# Swapping residues in a nanobody against a bacterial cysteine methyltransferase

The target was a bacterial cysteine methyltransferase.

Target sequence: MSFFKEVYRVVKKIPKGKVLSYGQVAAMLGNPRAARQVGWALNGLQKSEKGMTETPWWRVVNKVGYLSIRGDDPTVKFLQRELLEKEGIKVSEEMVVDMDVYGWRQ

Starting nanobody, numbered sequentially rather than by an antibody scheme: QVQLQESGGGLVQAGGSLRLSCAASGSIFSKNIMGWYRQAPGKQRELVAVISGGRTESADSVKGRFTISRDNAKNTVYLQMDSLRPEDTAVYYCNAIIPTPRILRYWGQGTQVTVSS

Modelled complex:
């Protein structure tokens, strides 16, 4: 199974109302140094309508809780905020989620 | 479904102003992420400005000159364009993103803005 498909499987396990960091996802895959590659996998979803609906990519943030998803379209971070807020996750004016409150402890 | 209709384009002299309008139909407008993009001949389409939940951002090339705003009662988003330059000449497109797990984008047909020197 490709690394990207493994990322999507882990991300699908994140419960509604909880988040993980890119590094936490990488660690769950047995490769804690692969946080950047997790980011690449999630950026790849932005080009697939089916992938975007099946994988809760918005539940992944950086290690301090910042909405840092990279893409060709800078509006994606605003979409991420809207999706998180619909789940009851508070996002600060600085685009940061409180990882102590919303971080998923698997 | 969202349908978008731009208006307000035209010919203007450098230093002048235009206001573009984008009328939206369909779903709950106030929850959409609304934006303006432009495409000059031979160039890639680029983001000009975006509005979401009362927050706005503009591209560096237009910062201080262009202002995006939204009137939820009229289901309309605006782009106020001041201090226009010839390099602002492009087709301007309205865009809506529906905040669902799937990124659903809708585009208007575009309106031509031409800035003469």
């Amino acid at each position: 199974m490709s690394f990207f498909k493994e990322v999507y499987r882990v991300v699908k396990k994140i419960p509604k109302g909880k988040v993980l960091s890119y590094g936490q996802v990488a660690a769950m895959l047995g490769n804690p140094r692969a946080a950047r590659q997790v980011g690449w996998a999630l950026n790849g979803l932005q080009k697939s309508e089916k992938g975007m609906t099946e994988t809760p990519w918005w539940r992944v943030v950086n290690k301090v809780g910042y909405l840092s998803i990279r893409g060709d379209d800078p509006t994606v971070k605003f979409l991420q905020r809207e999706l998180l807020e619909k789940e009851g996750i508070k996002v600060s004016e600085e685009m940061v989620v409180d990882m102590d409150v919303y971080g998923w402890r698997q | 479904q969202v349908q978008l209709q731009e208006s307000g384009g035209g010919l203007v002299q450098a230093g002048g102003s235009l206001r573009l309008s984008c009328a939206a139909s369909g779903s709950i407008f106030s929850k959409n992420i609304m934006g303006w993009y432009r495409q000059a001949p031979g160039k890639q389409r680029e983001l000009v400005a975006v509005i979401s939940g009362g927050r706005t951002e503009s591209a560096d090339s237009v910062k201080g000159r262009f202002t995006i705003s939204r009137d939820n009662a009229k289901n309309t988003v605006y782009l106020q364009m001041d201090s226009l330059r010839p390099e602002d000449t492009a087709v301007y497109y309205c865009n809506a993103i529906i905040p669902t797990p799937r990124i659903l984008r809708y585009w208007g047909q575009g309106t031509q803005v031409t800035v003469s020197s």

All structures here were predicted, and every verdict on binding was computed from their interfaces rather than measured.

## The CDR2 strands and the tip of CDR3

Round 1 swapped the binder's Arg55 to Ile in CDR2 and Ile98 to Thr in CDR3. Arg55 had rested against target Arg81 despite their shared positive charge, and Ile98 had only grazed target Leu79. The pair was predicted to be harmless but no real help, so the starting design remained the parent, the best design so far. Ile55 settled on target Phe78, and Thr98 made no lasting contact. CDR3 found new contacts with target Thr53 and Lys86, but lost its hydrogen bond to Lys86, its contact with Trp58 and its salt bridge to Glu49. Those losses may have offset any relief from charge repulsion.

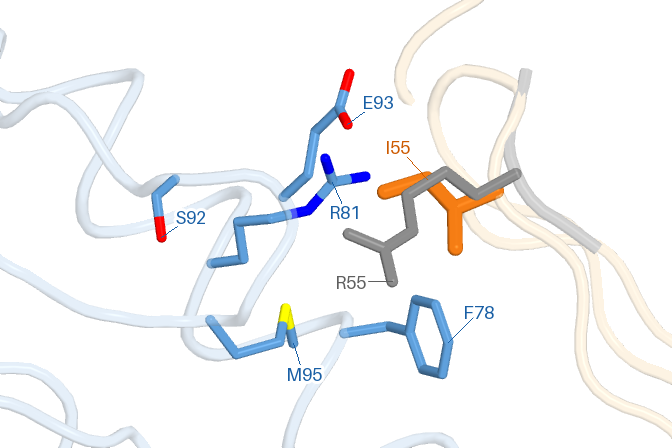
Arg55 to Ile, with the old side chain in gray, the new one in orange, and target Phe78, Arg81, Ser92, Glu93 and Met95 in blue. Throughout, dashed lines are the polar contacts of just the one model drawn; the discussion ignores those that don't recur across predictions.

Round 2 changed Met34 to Leu in CDR1 and Ile103 to Gly in CDR3. Met34 had no regular contact with the target, while Ile103 lay against target Met52, Val76 and Leu79. The result was a predicted gain, and this design became the parent. Leu34 also stayed off the target, and Gly103 merely brushed Leu79. The contacts did not explain the gain. Glycine may have eased crowding or loop strain, but neither swap was tested alone.

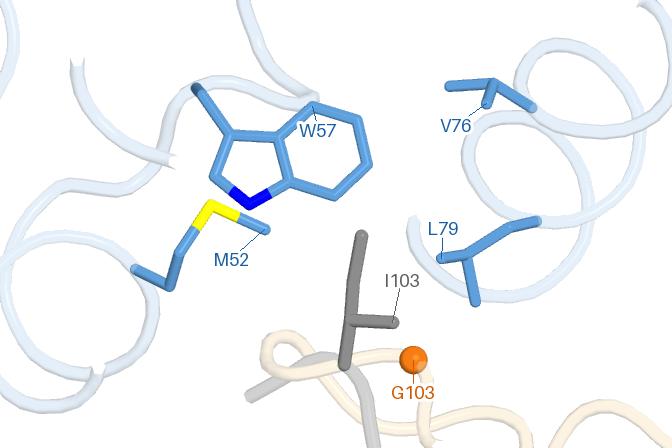
Ile103 to Gly, beside target Met52, Trp57, Val76 and Leu79.

In round 3, Val50 to Ile came with Gly103 to Lys. Val50, in CDR2, sat on target Thr75 and Phe78, and Gly103 had its faint contact with target Leu79. The variant scored below the parent. Ile50 kept the same partners, Lys103 reached Leu79 and formed a salt bridge with target Asp73, and binder Pro101 picked up target Thr53 and Leu83. The extra bulk may have cost more than these contacts returned.

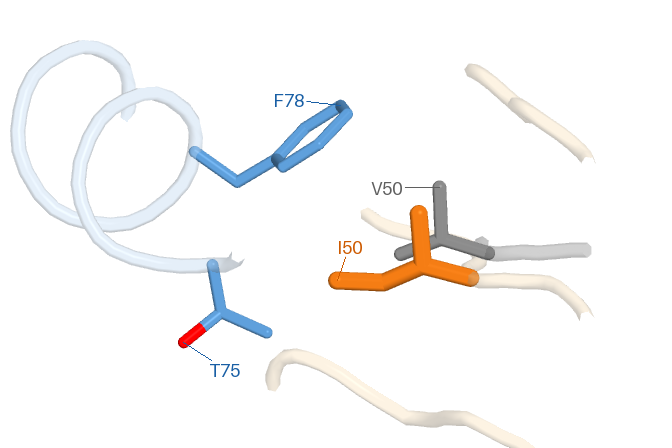
Val50 to Ile, with target Thr75 and Phe78.

Round 4 tried Arg55 to Trp and Pro101 to Val. The arginine had leaned on target Arg81, and the CDR3 proline on target Trp58. Together the swaps were expected to reduce affinity. Trp55 lay against target Glu93 instead, while Val101 kept Trp58 and added target Thr53. An acidic neighbor may have offered the large ring little, or the loop may have missed proline's stiffness.

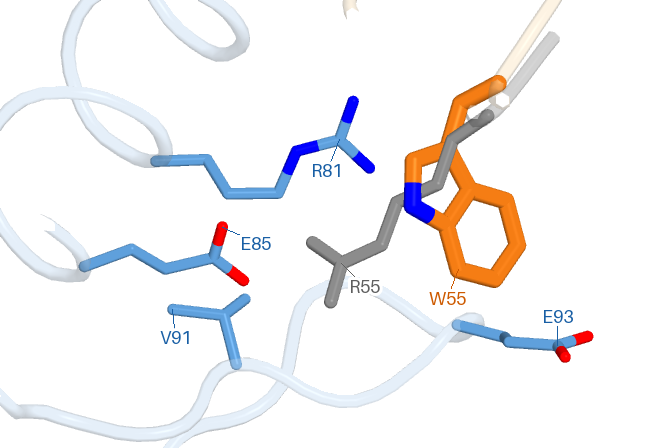
Arg55 to Trp, among target Arg81, Glu85, Val91 and Glu93.

Round 5 paired Gly53 to Tyr in CDR2 with Thr100 to Lys in CDR3. Both old residues had only skimmed the target, Gly53 at Glu82 and Thr100 at Leu79 and Leu83. A predicted loss followed. Tyr53 made fuller contact with Glu82, but Lys100 hardly reached the leucines or target Lys86. A positive charge near hydrophobic residues and another lysine was plausibly a poor match, though the tyrosine could also have contributed.

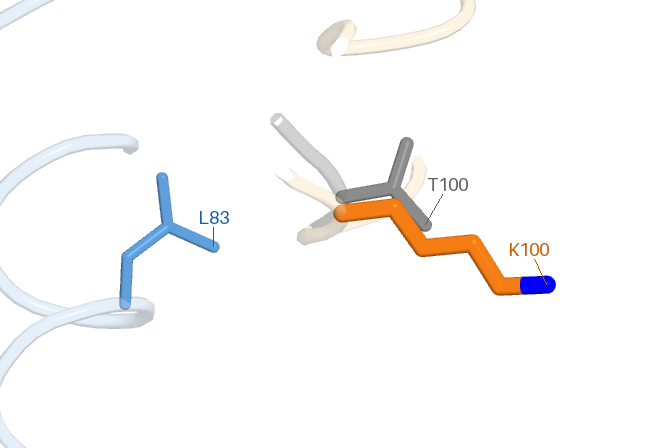
Thr100 to Lys, near target Leu83.

Round 6 changed Val50 to Pro and Arg102 to Ser. Val50 had covered target Thr75 and Phe78, and Arg102, in CDR3, had formed a salt bridge with target Glu49. This combination was predicted to be harmful. Pro50 retained only Phe78, and Ser102 touched Glu49 without pairing with its charge. Binder Ser52 lost its backbone hydrogen bond to target Arg81, binder Glu57 its salt bridge to target Lys77, and binder Pro99 its contact with target Glu82. Proline lacks the backbone NH that strands use for pairing, so it may have disturbed the surrounding sheet.

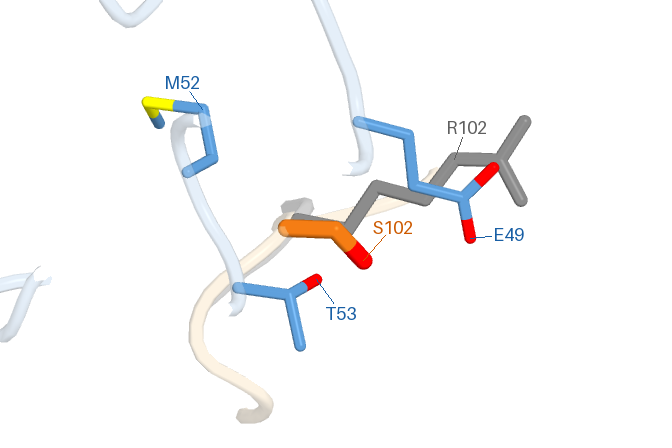
Arg102 to Ser, with target Glu49, Met52 and Thr53.

Round 7 combined Ile97 to His with Arg102 to Gln. Ile97, at the start of CDR3, had lightly touched target Thr75, and Arg102 had paired with target Glu49. The design scored below the parent. It could not be placed reliably on the target, so there were no trustworthy contacts to explain why.

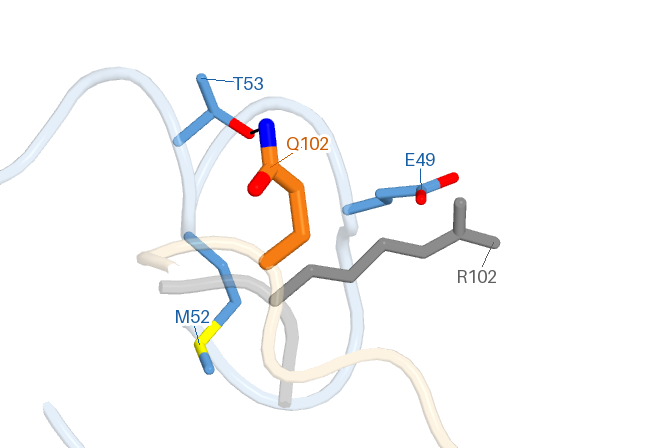
Arg102 to Gln, with target Glu49, Met52 and Thr53.

## Around target Phe78 and Leu79

Round 8 made a single CDR2 swap, Glu57 to Ile. The glutamate had lain against target Phe78 while forming a salt bridge with target Lys77. The swap was expected to reduce affinity. Ile57 preserved the contact with the ring but could not pair with the lysine, which suggested that the charge was useful in this parent.

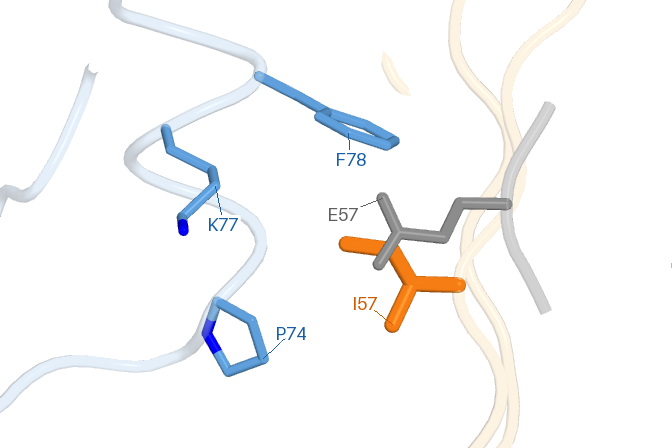
Glu57 to Ile, beside target Pro74, Lys77 and Phe78.

Round 9 tested Gly103 to Lys by itself, at a position where glycine had just reached target Leu79. It gave a predicted loss. Lys103 pressed against Leu79, this time without a salt bridge, and binder Pro101 gained target Thr53. Read alongside rounds 2 and 3, this suggested that position 103 favored glycine's small size or backbone freedom over additional contact.

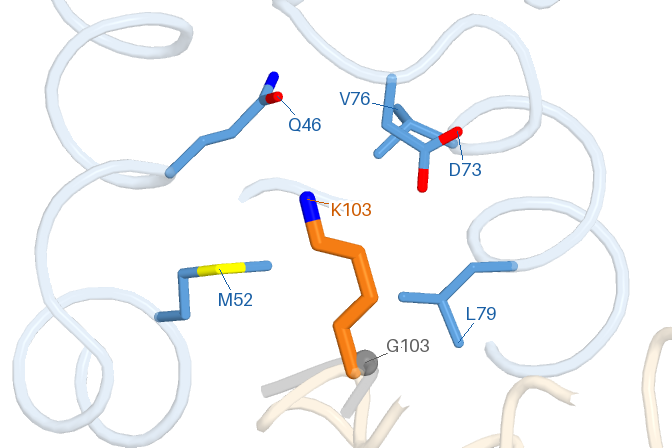
Gly103 to Lys, among target Gln46, Met52, Asp73, Val76 and Leu79.

Round 10 swapped Ile33 to Ala in CDR1. Ile33 had spanned Phe78, Leu79 and Glu82 on one face of a target helix. The predicted loss was large, and no dependable binding arrangement emerged. Alanine's lone methyl group probably could not fill the space over the phenylalanine and leucine, leaving a gap in the middle of the interface.

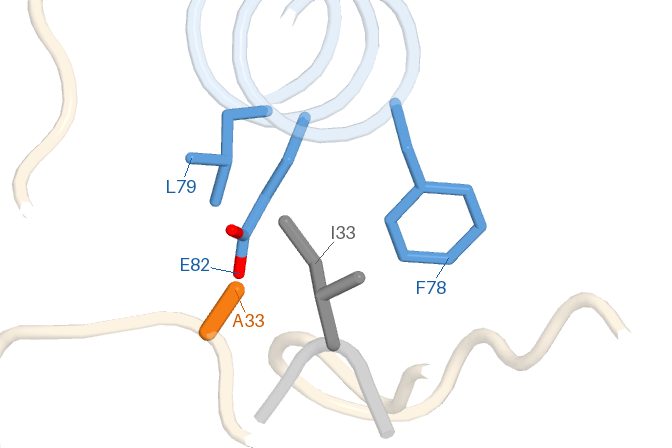
Ile33 to Ala, facing target Phe78, Leu79 and Glu82.

## CDR3 along the target helix

Round 11 changed Pro99 to Gly and Arg105 to Ala. Pro99 had rested on target Glu82 and made a backbone hydrogen bond to target Lys86. Arg105 had a salt bridge to target Asp73 and a hydrogen bond to target Thr75. The variant scored far below the parent, and its position on the target was uncertain. Alanine could supply neither of the arginine's polar interactions, and glycine may have loosened the loop, so either swap could have been responsible.

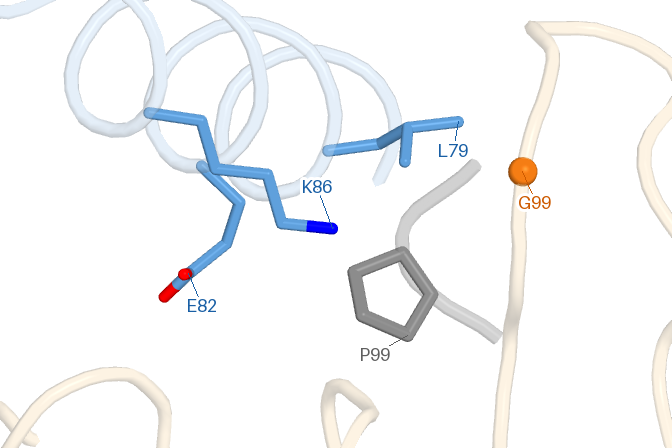
Pro99 to Gly, with the variant laid onto the parent's pose beside target Leu79, Glu82 and Lys86.

Round 12 put Pro99 to Gln together with Thr100 to Trp. The proline had engaged target Glu82 and Lys86, while the threonine had grazed target Leu79 and Leu83. The pair was predicted to be very harmful. No convincing complex was obtained, so a polar glutamine near the leucines and an oversized tryptophan both remained possible causes.

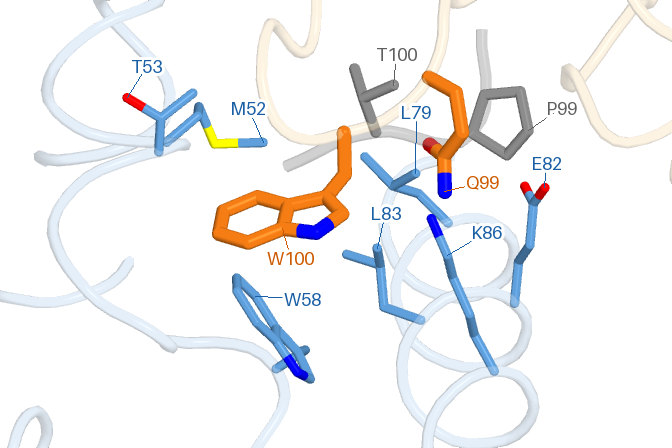
Pro99 to Gln and Thr100 to Trp, with target residues including Trp58, Leu79, Glu82, Leu83 and Lys86.

Round 13 swapped only Pro99 to Ile, again replacing the residue that met target Glu82 and Lys86. This brought a large predicted gain, and the design became the parent. Ile99 kept the Glu82 contact and the backbone hydrogen bond to Lys86, and also reached target Leu79. In CDR2, Arg55 gained a salt bridge to Glu82, while Ser52 lost its backbone bond to target Arg81 and Glu57 its bridge to target Lys77. The likeliest reading was that the branched hydrophobic side chain covered Leu79 while leaving the backbone in place.

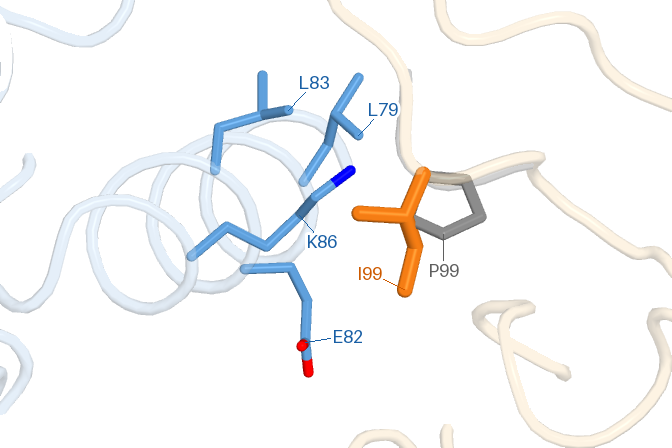
Pro99 to Ile, against target Leu79, Glu82, Leu83 and Lys86.

Round 14 tried Ile33 to Arg with Ile99 to Pro. Both isoleucines had touched target Leu79 and Glu82, with Ile33 also on target Phe78 and Ile99 bonded to target Lys86. The swaps were expected to reduce affinity sharply, and the binder found no reliable placement. Restoring proline presumably gave up the previous gain, and arginine would have brought a charge onto a largely hydrophobic patch.

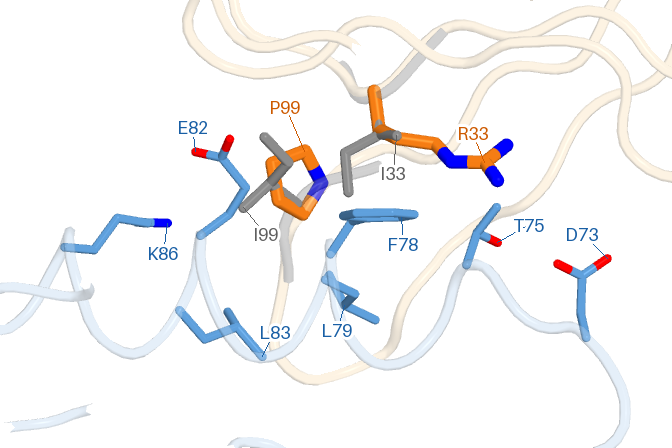
Ile33 to Arg and Ile99 to Pro, laid onto the parent's pose, with target residues including Phe78, Leu79, Glu82 and Lys86.

Round 15 changed Ile99 to Asn, at the position contacting target Leu79, Glu82 and Lys86. It scored far below the parent. Asn99 held on to Glu82 and the backbone bond, and even added a hydrogen bond to Lys86, but it lost Leu79. New contacts from binder Gly53, Ile97 and Pro101 did not compensate. Hydrophobic cover apparently mattered more here than extra hydrogen bonding.

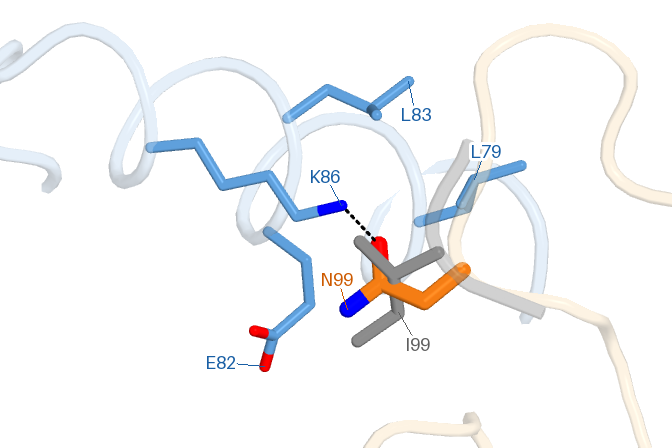
Ile99 to Asn, with target Leu79, Glu82, Leu83 and Lys86.

Round 16 swapped Ile99 to Leu, starting from those same target contacts. The outcome was a predicted loss, milder than with asparagine. Leu99 touched target Glu82 but lost both Leu79 and the backbone bond to Lys86. Leucine matches isoleucine in size but branches one carbon farther from the backbone, so shape seemed to matter as well as hydrophobicity.

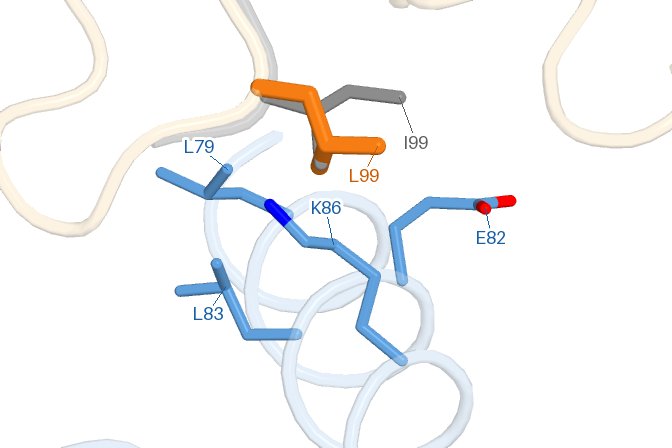
Ile99 to Leu, with target Leu79, Glu82, Leu83 and Lys86.

## Around target Glu49 and Glu82

Round 17 paired Gly53 to Asp with Arg102 to Lys. Gly53 had brushed target Glu82, and Arg102 had lain along target Glu49 in a salt bridge. The pair was predicted to be harmful. Asp53 stayed at the fringe of Glu82, and Lys102 only skimmed target Glu49, Met52 and Thr53. Binder Arg55 lost its bridge to Glu82, and binder Ile97 its contact with target Leu79. Placing one acid beside another may have been costly, and keeping a positive charge at 102 was not enough to keep the salt bridge.

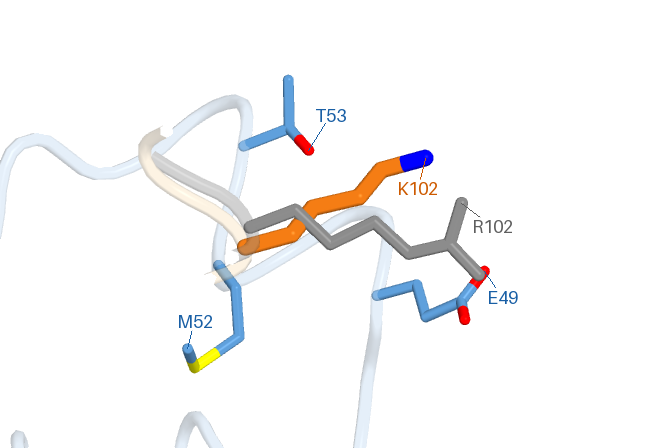
Arg102 to Lys, near target Glu49, Met52 and Thr53.

Round 18 changed Ile33 to Tyr and Arg102 to Val. Ile33 had covered target Phe78, Leu79 and Glu82, while Arg102 had paired with target Glu49. A large predicted loss resulted. Tyr33 kept Phe78 and Glu82 and hydrogen-bonded to target Arg81 and Glu82, but lost Leu79. Binder Ile97 also left Leu79, for target Thr75, and Val102 touched Glu49 without a bridge. As in round 15, new hydrogen bonds seemed a poor trade for Leu79, although the valine's share was unknown.

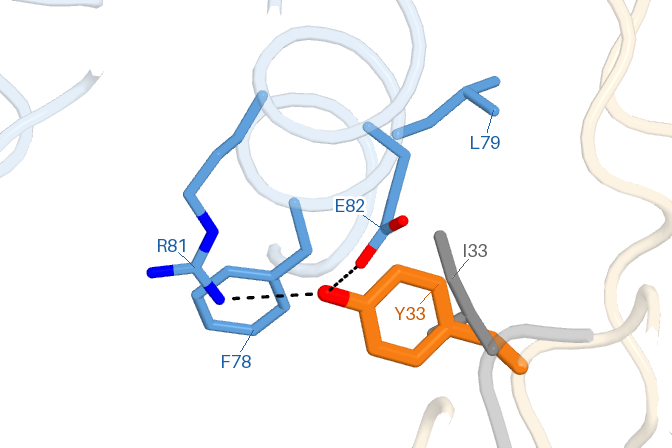
Ile33 to Tyr, facing target Phe78, Leu79, Arg81 and Glu82.

Round 19 combined Ile28 to Asp in CDR1 with Arg102 to Leu. Ile28 had no lasting target contact, and Arg102 had its salt bridge with target Glu49. The swaps were expected to enhance affinity, and both were kept. Asp28 stayed off the target, Leu102 lay against Glu49 and target Met52, and binder Gly53 gained a backbone hydrogen bond to target Glu82. Hydrophobic contact with methionine may have outweighed the lost salt bridge, but an indirect effect of Asp28 could not be excluded.

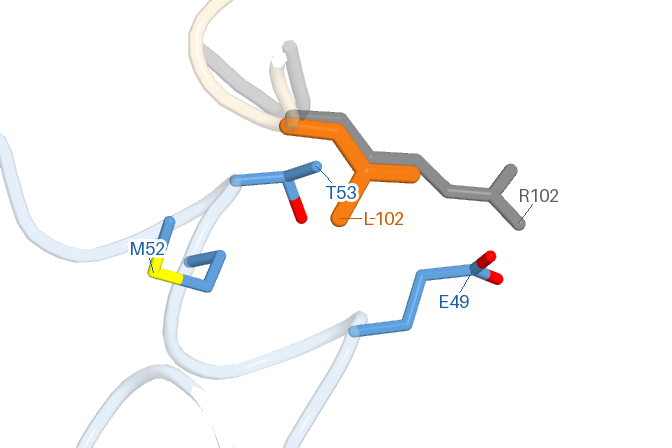
Arg102 to Leu, near target Glu49, Met52 and Thr53.

## The interface as a whole

The round 19 design was the best overall and scored far above the start, with a confidently predicted interface. It carried Ile28 to Asp, Met34 to Leu, Pro99 to Ile, Arg102 to Leu and Ile103 to Gly.

Final sequence: QVQLQESGGGLVQAGGSLRLSCAASGSDFSKNILGWYRQAPGKQRELVAVISGGRTESADSVKGRFTISRDNAKNTVYLQMDSLRPEDTAVYYCNAIIITPLGLRYWGQGTQVTVSS

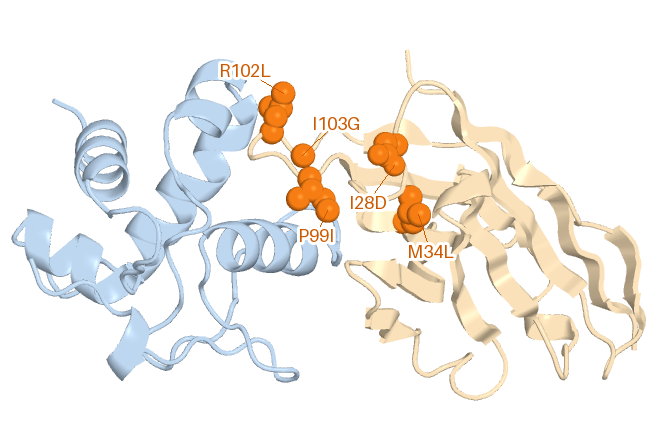
The final complex, with the target in pale blue, the binder in pale orange and the side chains that differ from the start as orange spheres.

Above all, the predictions favored well-fitted hydrophobic side chains against the target helix bearing Phe78, Leu79 and Glu82. Isoleucine was the best residue tried at binder positions 33 and 99, although in the final model Ile99 retained only its Glu82 contact and Ile33 covered Leu79. Binder Val50 and Glu57 flanked target Phe78, and framework Leu47 lay on target Pro74 and Thr75.

Polar groups surrounded this center. Binder Tyr37 and Arg105 held target Asp73, while binder Ser52, Gly53 and Arg55 engaged target Glu82, with Arg55 also reaching target Glu85. At the CDR3 tip, the favored design had Pro101 against target Trp57 and Trp58, leucine at 102 beside target Met52, and glycine at 103, though much of that evidence came from paired swaps.

The predictions disfavored alanine at 33, asparagine or leucine at 99, isoleucine at 57 and lysine at 103. Less directly, they argued against large polar residues at 33, replacing Val50, and enlarging residues 53 or 100. They also favored keeping target Leu79 covered over adding hydrogen bonds at its expense.